A glutamine on a strand of Profilin-5 lies in the middle of the site considered here, with an isoleucine and a methionine nearby and charged residues on the flanks. The binder is a helical miniprotein of 88 residues. All structures and binding effects described here are inferred by computation, and none is observed in experiment.

Target sequence: MSWQAYVDDHLLCDIEGQHLSAAAIVGHDGSVWAQSENFPELKPEEVAGMIKDFDEPGTLAPTGLFVGGTKYMVIQGEPGVVIRGKKGTGGITIKKTGMSLIIGIYDEPMTPGQCNMVVERLGDYLIEQGF

Starting binder: MSKLKKVAKEYIELLEEILKVLKEIDEKLYNDVKPFYEEDIKKAKEVLENFDFYSEKSDEYLKAYEKYKYVKKMNLAQFKVLLEEKNQ

Predicted complex (target, then binder):
């Protein structure tokens, strides 16, 4: 299965009648392995910030999580594993694997729980496959 | 009380305080986030209730819960600022 197929079929899939608004799989260096057409352009410093928080948990909480210039309030996560952000009625989940970041952006009516489910199940699968 | 028990209890109290602050900020935000915080509380309570099982790895759990607590202190500070801005 190609990386684009993971985005198209496993991140942008239907879940309880809802869909992520945008999704991507990126390397820890910021290289895009695959993304939805509407995924915002990541800045190098944004990806570096995500990796720094995964390595040193809590570094994004006081300043916010920036993705494509959009600021998300860090609301919850598992140190070194997942960062969960909120902006208005939407939000973002970033799941770290051994080689990648799995990123899902949602808007209402999708819930944070539905976004986490979609992103983290793919992340867990890729970790199991050695990625 | 061991260090792990103390830190796990402080973590639970911190999570409960964050939920209170989030509810004051926005009821929908609170409802969206609450299930994840409740799961984190449940896991921490399992450590407290099953301490003997976890004591062989006490240092690992202590380091983990110290990190969890640190992150939640940063979250709480951020949320308190947001609440103050809302109330202006």
């Amino acid at each position: 299965m190609s990386w684009q197929a993971y985005v198209d079929d496993h991140l942008l899939c239907d879940i309880e009648g809802q869909h992520l608004s945008a999704a991507a799989i990126v390397g820890h260096d910021g290289s895009v392995w695959a993304q939805s057409e509407n995924f915002p352009e990541l800045k190098p410093e944004e990806v570096a910030g995500m990796i720094k928080d995964f390595d040193e948990p809590g570094t994004l909480a006081p300043t916010g999580l920036f993705v494509g210039g959009t600021k998300y309030m860090v609301i919850q996560g598992e140190p070194g594993v997942v960062i969960r952000g909120k902006k208005g009625t939407g939000g973002i989940t970033i799941k770290k694997t051994g080689m990648s970041l799995i990123i899902g952006i949602y808007d209402e009516p999708m819930t944070p729980g539905q976004c986490n489910m979609v992103v983290e199940r793919l992340g867990d699968y890729l970790i199991e496959q050695g990625f | 009380m061991s260090k792990l028990k103390k830190v796990a209890k402080e973590y639970i109290e911190l999570l409960e305080e964050i939920l209170k602050v989030l509810k004051e900020i926005d009821e929908k935000l609170y409802n969206d986030v609450k299930p994840f915080y409740e799961e984190d509380i449940k896991k921490a309570k399992e450590v407290l209730e099953n301490f003997d099982f976890y004591s062989e790895k006490s240092d690992e759990y202590l380091k983990a819960y110290e990190k969890y607590k640190y992150v939640k202190k940063m979250n709480l500070a951020q949320f308190k600022v947001l609440l103050e801005e809302k109330n202006q």

At the start, binder helix 2 sets L29 and V33 against target M73 and I75, pairs D32 and K43 with target K86 and E78, and gathers F36, Y37 and D40 around that glutamine, Q76. Helix 4 covers target M73 with F79 and L82 and reaches neighbouring loops through Y68 and V71. Each mutant carries replacements in the binder and is made from, and compared with, the best design so far, called the incumbent.

Is the Y37V+D40Y+Y70N mutant predicted to be a stronger binder than the incumbent? No, weaker. In the starting design, Y37 hydrogen-bonds to the backbone of target I75 and rests against Q76, D40 hydrogen-bonds to Q76, and Y70 grazes target P57 and G58. The mutant cannot be placed reliably on the target. Losing those hydrogen bonds is a plausible cause, but the replacements cannot be judged separately.

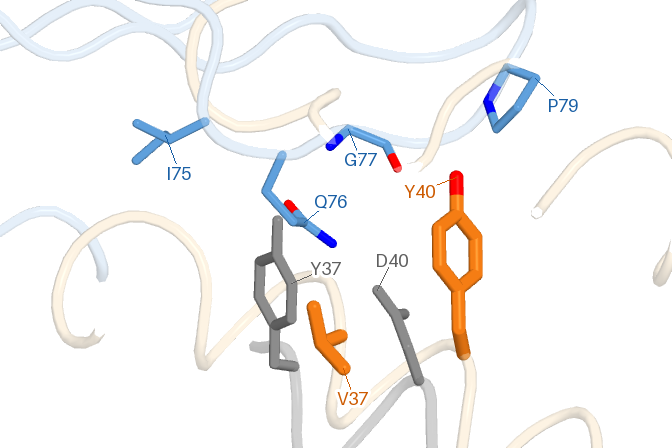
Y37V and D40Y are laid onto the earlier pose near target I75, Q76, G77 and P79, with old side chains gray, new ones orange and target residues blue. In every panel, a dashed line is a polar contact in that particular model; some don't hold up in repeat predictions, and the text doesn't count them.

Which better describes the modelled Y70V mutant: a stronger binder than the incumbent, or a weaker one? Neither; it binds about equally. The tyrosine on helix 4 only brushes target P57 and G58. Valine makes no lasting contact, while binder M74 settles against G58. The ring seems to contribute little in this pose, and the starting design stays.

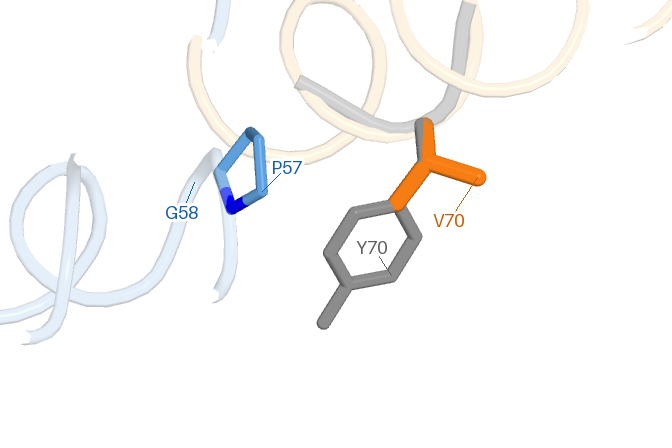
Y70V is shown beside target P57 and G58.

True or false: compared with the incumbent, Q78N changes predicted binding very little. False; binding improves, and Q78N is carried forward. Glutamine on helix 4 lightly touches target A61, P62, M73 and V74. Asparagine keeps the amide on a shorter side chain and no longer reaches V74, while binder N75 loses its hydrogen bond to that residue's backbone. These contacts do not explain the gain.

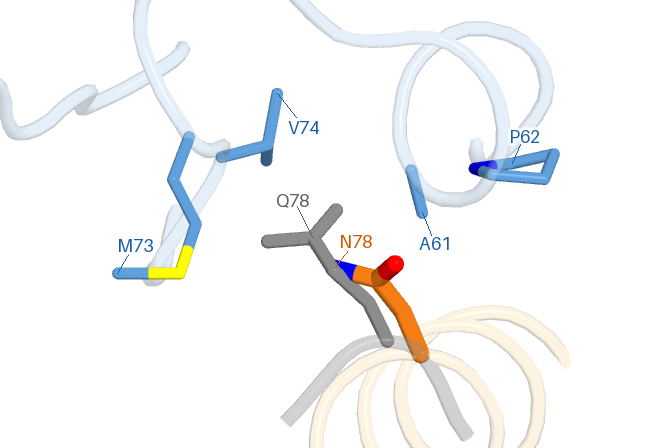
Q78N appears with target A61, P62, M73 and V74.

Can the N75I mutant be expected to out-bind the incumbent? Yes, by a wide margin, and it takes over. The asparagine on helix 4 skims target A61, V74 and I75, whereas isoleucine skims only target I75. The pose shifts: binder K67 leaves target P79 for a salt bridge with E78, and binder Y70 hydrogen-bonds to target D53, although binder L29 and Y37 lose some packing. A nonpolar side chain probably suits this hydrophobic stretch better than an amide that has lost its partner.

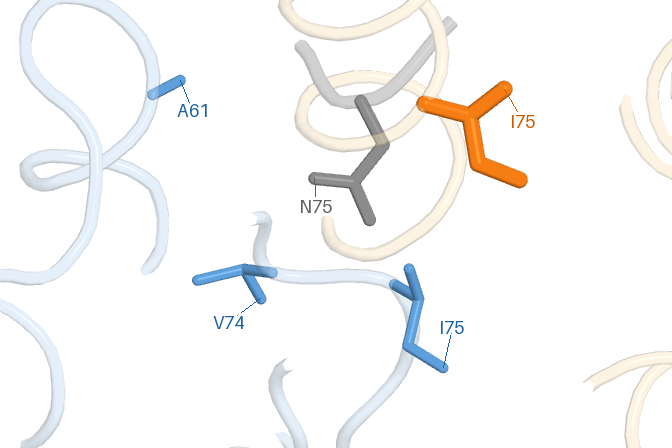
Binder replacement N75I is shown with target A61, V74 and I75.

What does K67L do to predicted binding? It weakens binding greatly. Lysine on helix 4 lies against target E78 and forms a salt bridge with it, while leucine, lacking a charge, moves against target P79. Binder Y70 also loses its hydrogen bond to target D53. New packing by binder L29, Y70 and M74 apparently cannot make up for these polar contacts.

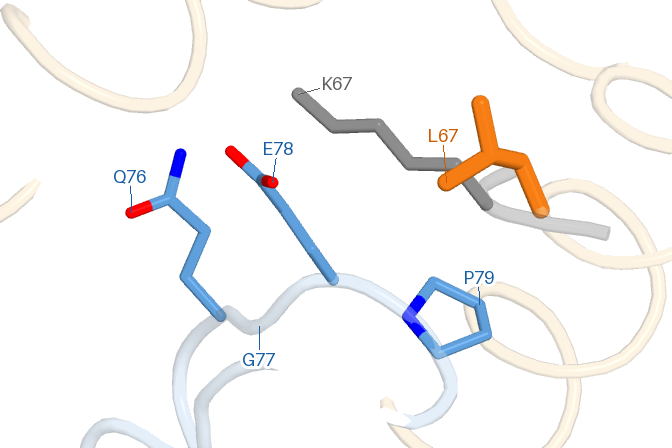
K67L is drawn beside target Q76, G77, E78 and P79.

Is the K57N mutant computed to be a stronger binder than the incumbent? No, weaker. Position 57 sits in a binder loop, where neither lysine nor asparagine keeps contact with the target. A change in loop shape or overall charge is conceivable, but the interface offers no explanation.

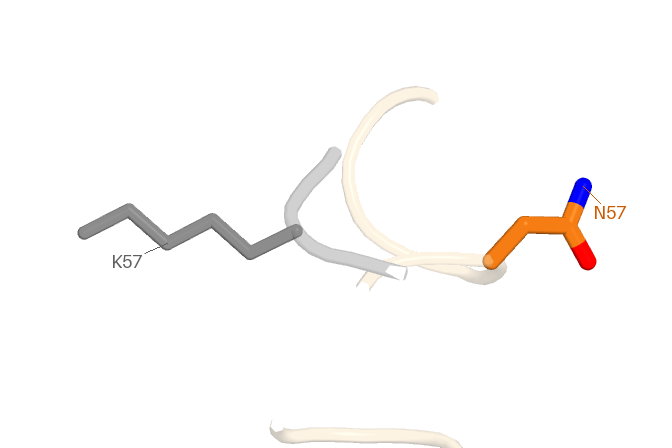
K57N is shown with the old binder laid onto the new pose and no target residue close enough to draw.

Which better describes the D32E mutant in prediction: a stronger binder than the incumbent, or a weaker one? A much weaker one. Aspartate on helix 2 fits against target K86 and P112 and forms a salt bridge with the lysine. Glutamate merely grazes target K86 and T89, and binder K67 and F79 lose their hold on target E78 and M73, respectively. Since the charge is unchanged, the extra methylene probably puts the carboxylate out of position.

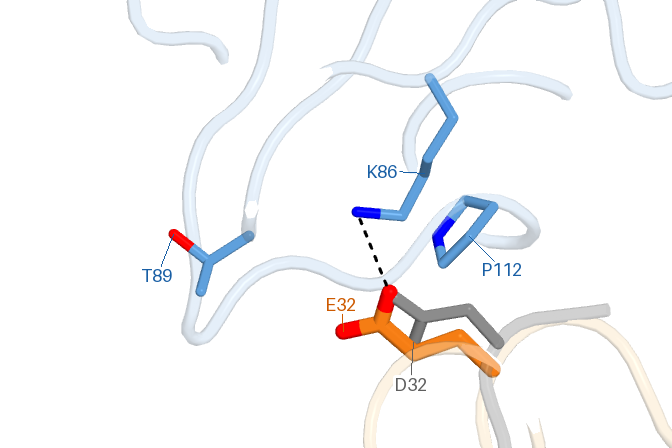
D32E appears with target K86, T89 and P112.

True or false: compared with the incumbent, D40S+E66K+Y70F changes modelled binding very little. False; binding deteriorates sharply. In the incumbent, D40 hydrogen-bonds to target Q76, E66 brushes target P79, and Y70 hydrogen-bonds to target D53 while nestling among P57, G58, G77 and P79. The replacements shorten position 40, reverse the charge at 66 and remove the hydroxyl at 70. No dependable arrangement of the complex emerges, so the share of each is unknown.

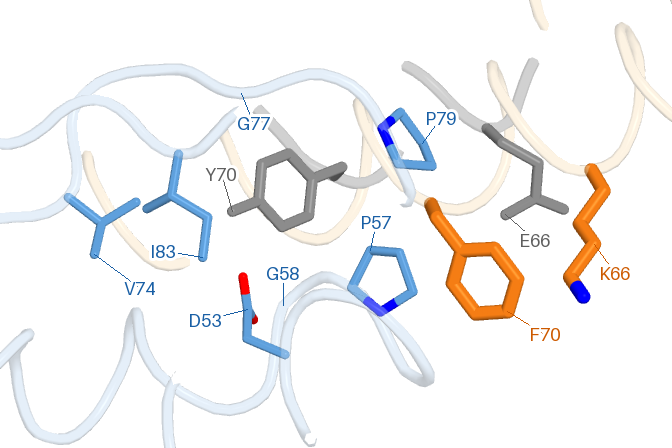
Y70F and E66K are shown with target residues including D53, P57, G58 and P79.

Can the E66P mutant out-bind the incumbent in the computed comparison? No, it falls far short. Proline sits more closely against target P79 than glutamate does, but binder Y70 loses target D53 and G58, and binder D40 comes near the like charge of target E78. Proline lacks the backbone amide hydrogen that a helix uses, so it may distort helix 4.

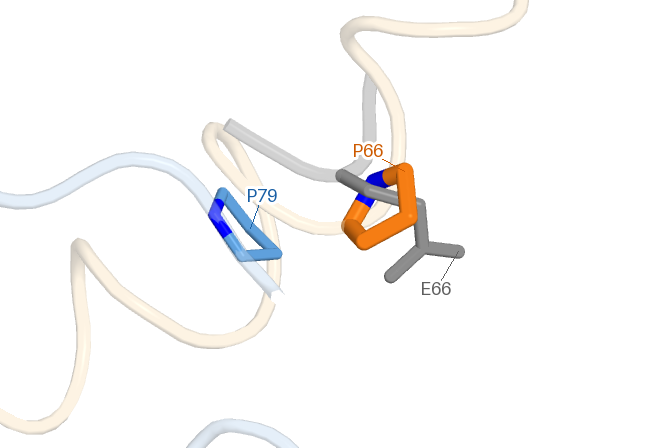
E66P is drawn next to target P79.

What is K67N expected to do to binding? It weakens binding severely. Asparagine gives up the salt bridge with target E78 and lies against P79, as leucine does. Target M73 gains binder L29 but loses binder F79. With both a polar and a nonpolar substitute faring badly, lysine's charge and reach seem to be what counts in this incumbent.

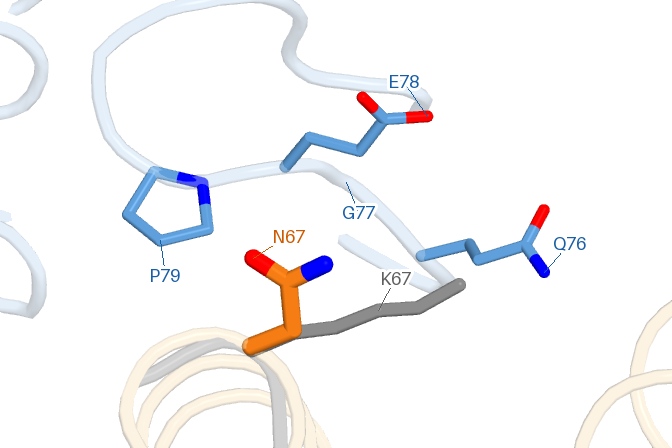
K67N appears beside target Q76, G77, E78 and P79.

Is the D40E mutant a stronger predicted binder than the incumbent? No, far weaker. Either acid at this helix 2 position hydrogen-bonds to target Q76, but in the mutant binder F79 comes away from target M73. Keeping the bond with a longer side chain may disturb the fit elsewhere, though the contacts account only partly for so large a loss.

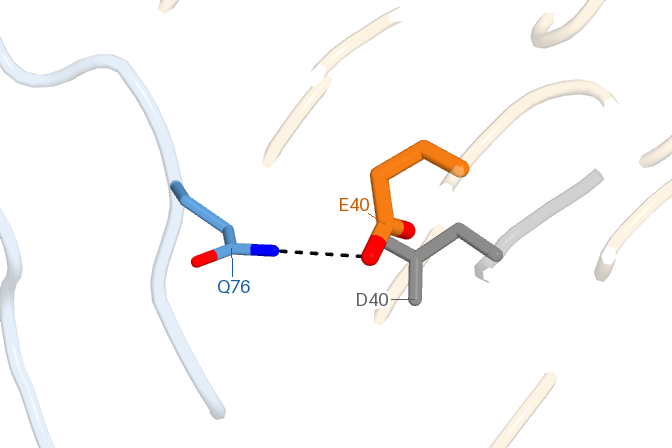
D40E is shown with target Q76.

Which better describes the modelled A8V+N31E+M74Q mutant: a stronger binder than the incumbent, or a weaker one? A stronger binder, and all three replacements are kept. Positions 8, on helix 1, and 31, on helix 2, have no sustained target contact before or after. On helix 4, methionine rests on target G58, L60, A61 and V74, while glutamine only skims G58, A61 and P62. The pose shifts, bringing binder L29 onto target M73 and binder F36 onto target R84 and N116. Binder K67 and Y70 lose their polar links to target E78 and D53, which are evidently dispensable in this pose. No single replacement can take the credit.

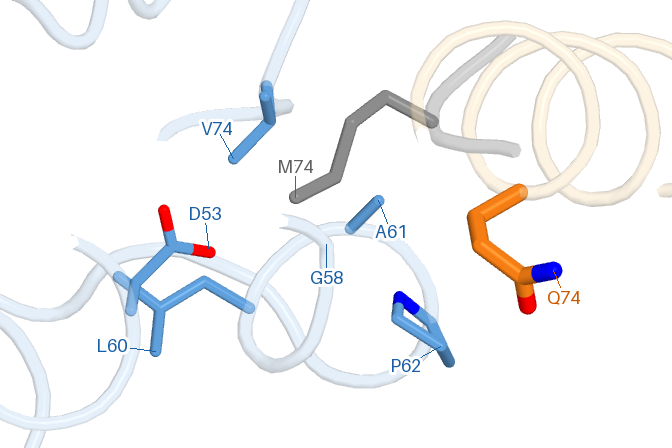
M74Q is drawn among target D53, G58, L60, A61, P62 and V74.

True or false: compared with the incumbent, Y68R+Q74E+F79L changes computed binding very little. False; binding deteriorates greatly. All three lie on helix 4. Arginine loses the tyrosine's contact with target P79, glutamate settles on target A61 and P62, and leucine keeps target I75 but lacks the phenylalanine's contact with M73. In the shifted pose, binder L29 also leaves M73, and binder D32 loses its salt bridge with target K86. Removing the aromatic rings may be responsible, but neither change is tested alone.

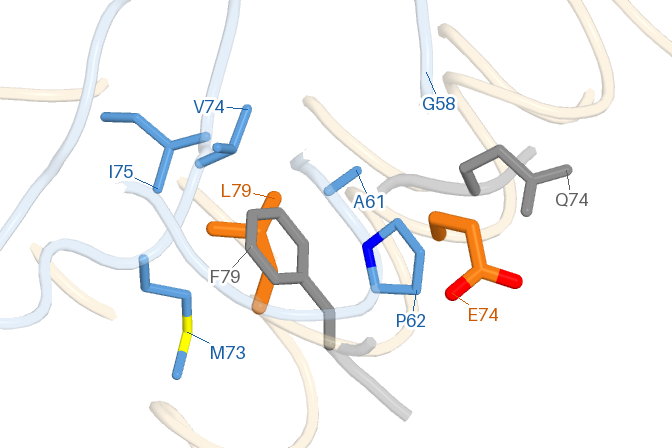
Q74E and F79L appear with target G58, A61, P62, M73, V74 and I75.

Can the K72Y mutant be expected to out-bind the incumbent? No, it falls short. Lysine on helix 4 hardly reaches target Q76 and G77, whereas tyrosine lies against Q76 and hydrogen-bonds to the G77 backbone. Binder V71 also gains target P79. However, binder F36 loses target R84 and N116, and binder I75 parts from target I75, suggesting that the local gain costs more valuable packing elsewhere.

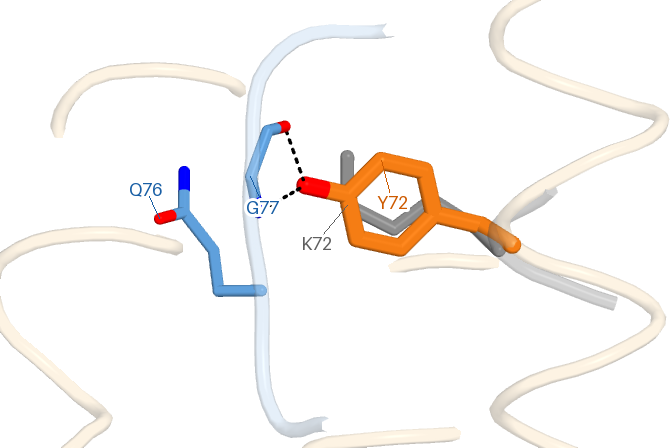
K72Y is shown beside target Q76 and G77.

What does Y37S do to predicted binding? It weakens binding drastically. Tyrosine reaches from helix 2 to the backbone of target I75 and leans on Q76, while the serine mutant has no reliably modelled position on the target. Serine retains a hydroxyl, so the ring's bulk and the distance at which it holds that group are probably what matter.

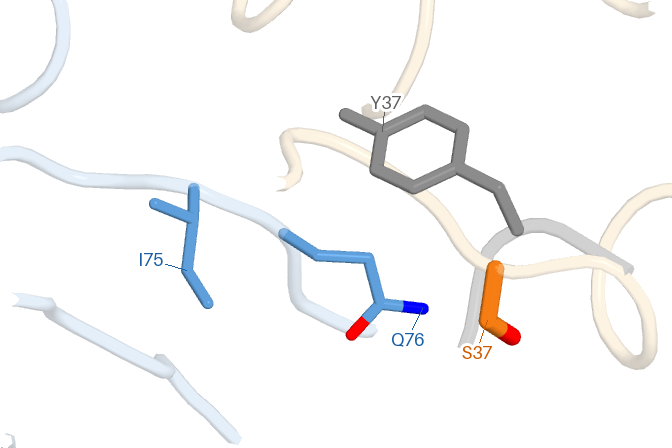
Y37S is laid onto the earlier pose next to target I75 and Q76.

Is the D40A mutant computed to be a stronger binder than the incumbent? No, far weaker. Alanine cannot make the aspartate's hydrogen bond to target Q76 and keeps no other target contact. Since glutamate retains the bond and also fares badly, the position seems to need both a polar group and a particular length.

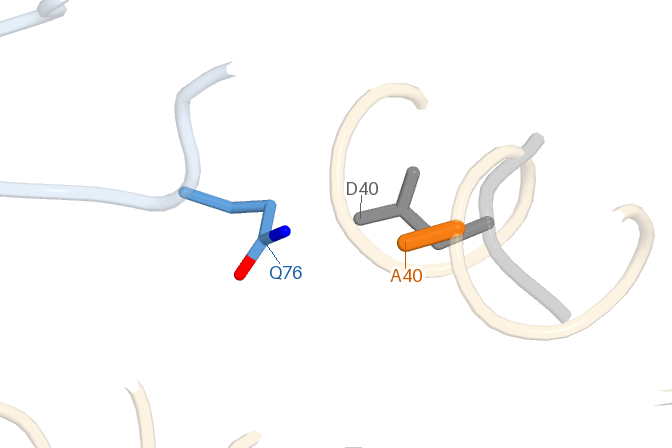
D40A is drawn with target Q76.

The best design overall is A8V+N31E+M74Q+N75I+Q78N. It is predicted to bind far better than the start, and its interface is modelled with confidence.

Final binder: MSKLKKVVKEYIELLEEILKVLKEIDEKLYEDVKPFYEEDIKKAKEVLENFDFYSEKSDEYLKAYEKYKYVKKQILANFKVLLEEKNQ

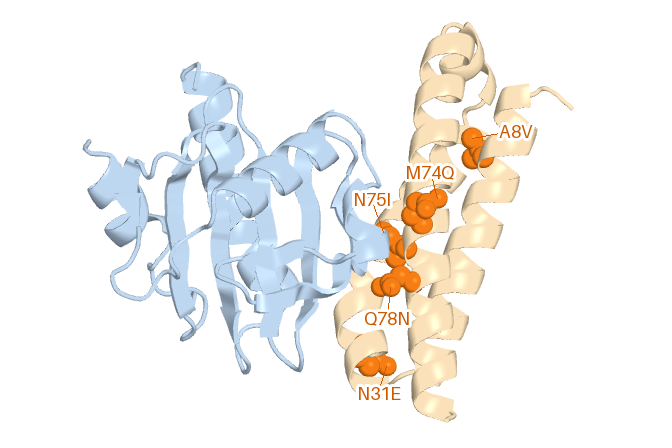
The whole final complex shows the target in pale blue and the binder in pale orange, with side chains that differ from the start as orange spheres.

Against this target, the predictions favor two helices that cover the strand from M73 to Q76. On binder helix 2, they favor tyrosine at 37 to reach the backbone of target I75, and short acids at 32 and 40 to meet target K86 and Q76. Binder L29 and V33 add hydrophobic cover, F36 lies among target Q76, R84, P112 and N116, and binder K28 pairs with target E108.

On helix 4, they favor isoleucine over asparagine at 75, against target V74 and I75, and asparagine over glutamine at 78. Binder F79 and L82 cover target M73, while binder Y68 and V71 meet the flanking loops. Lysine is preferred at 67, although its salt bridge is absent from the final pose.

The predictions argue against lengthening either aspartate, shrinking binder positions 37 or 40, placing proline at 66, or adding a bulky contact at 72 at the expense of existing packing.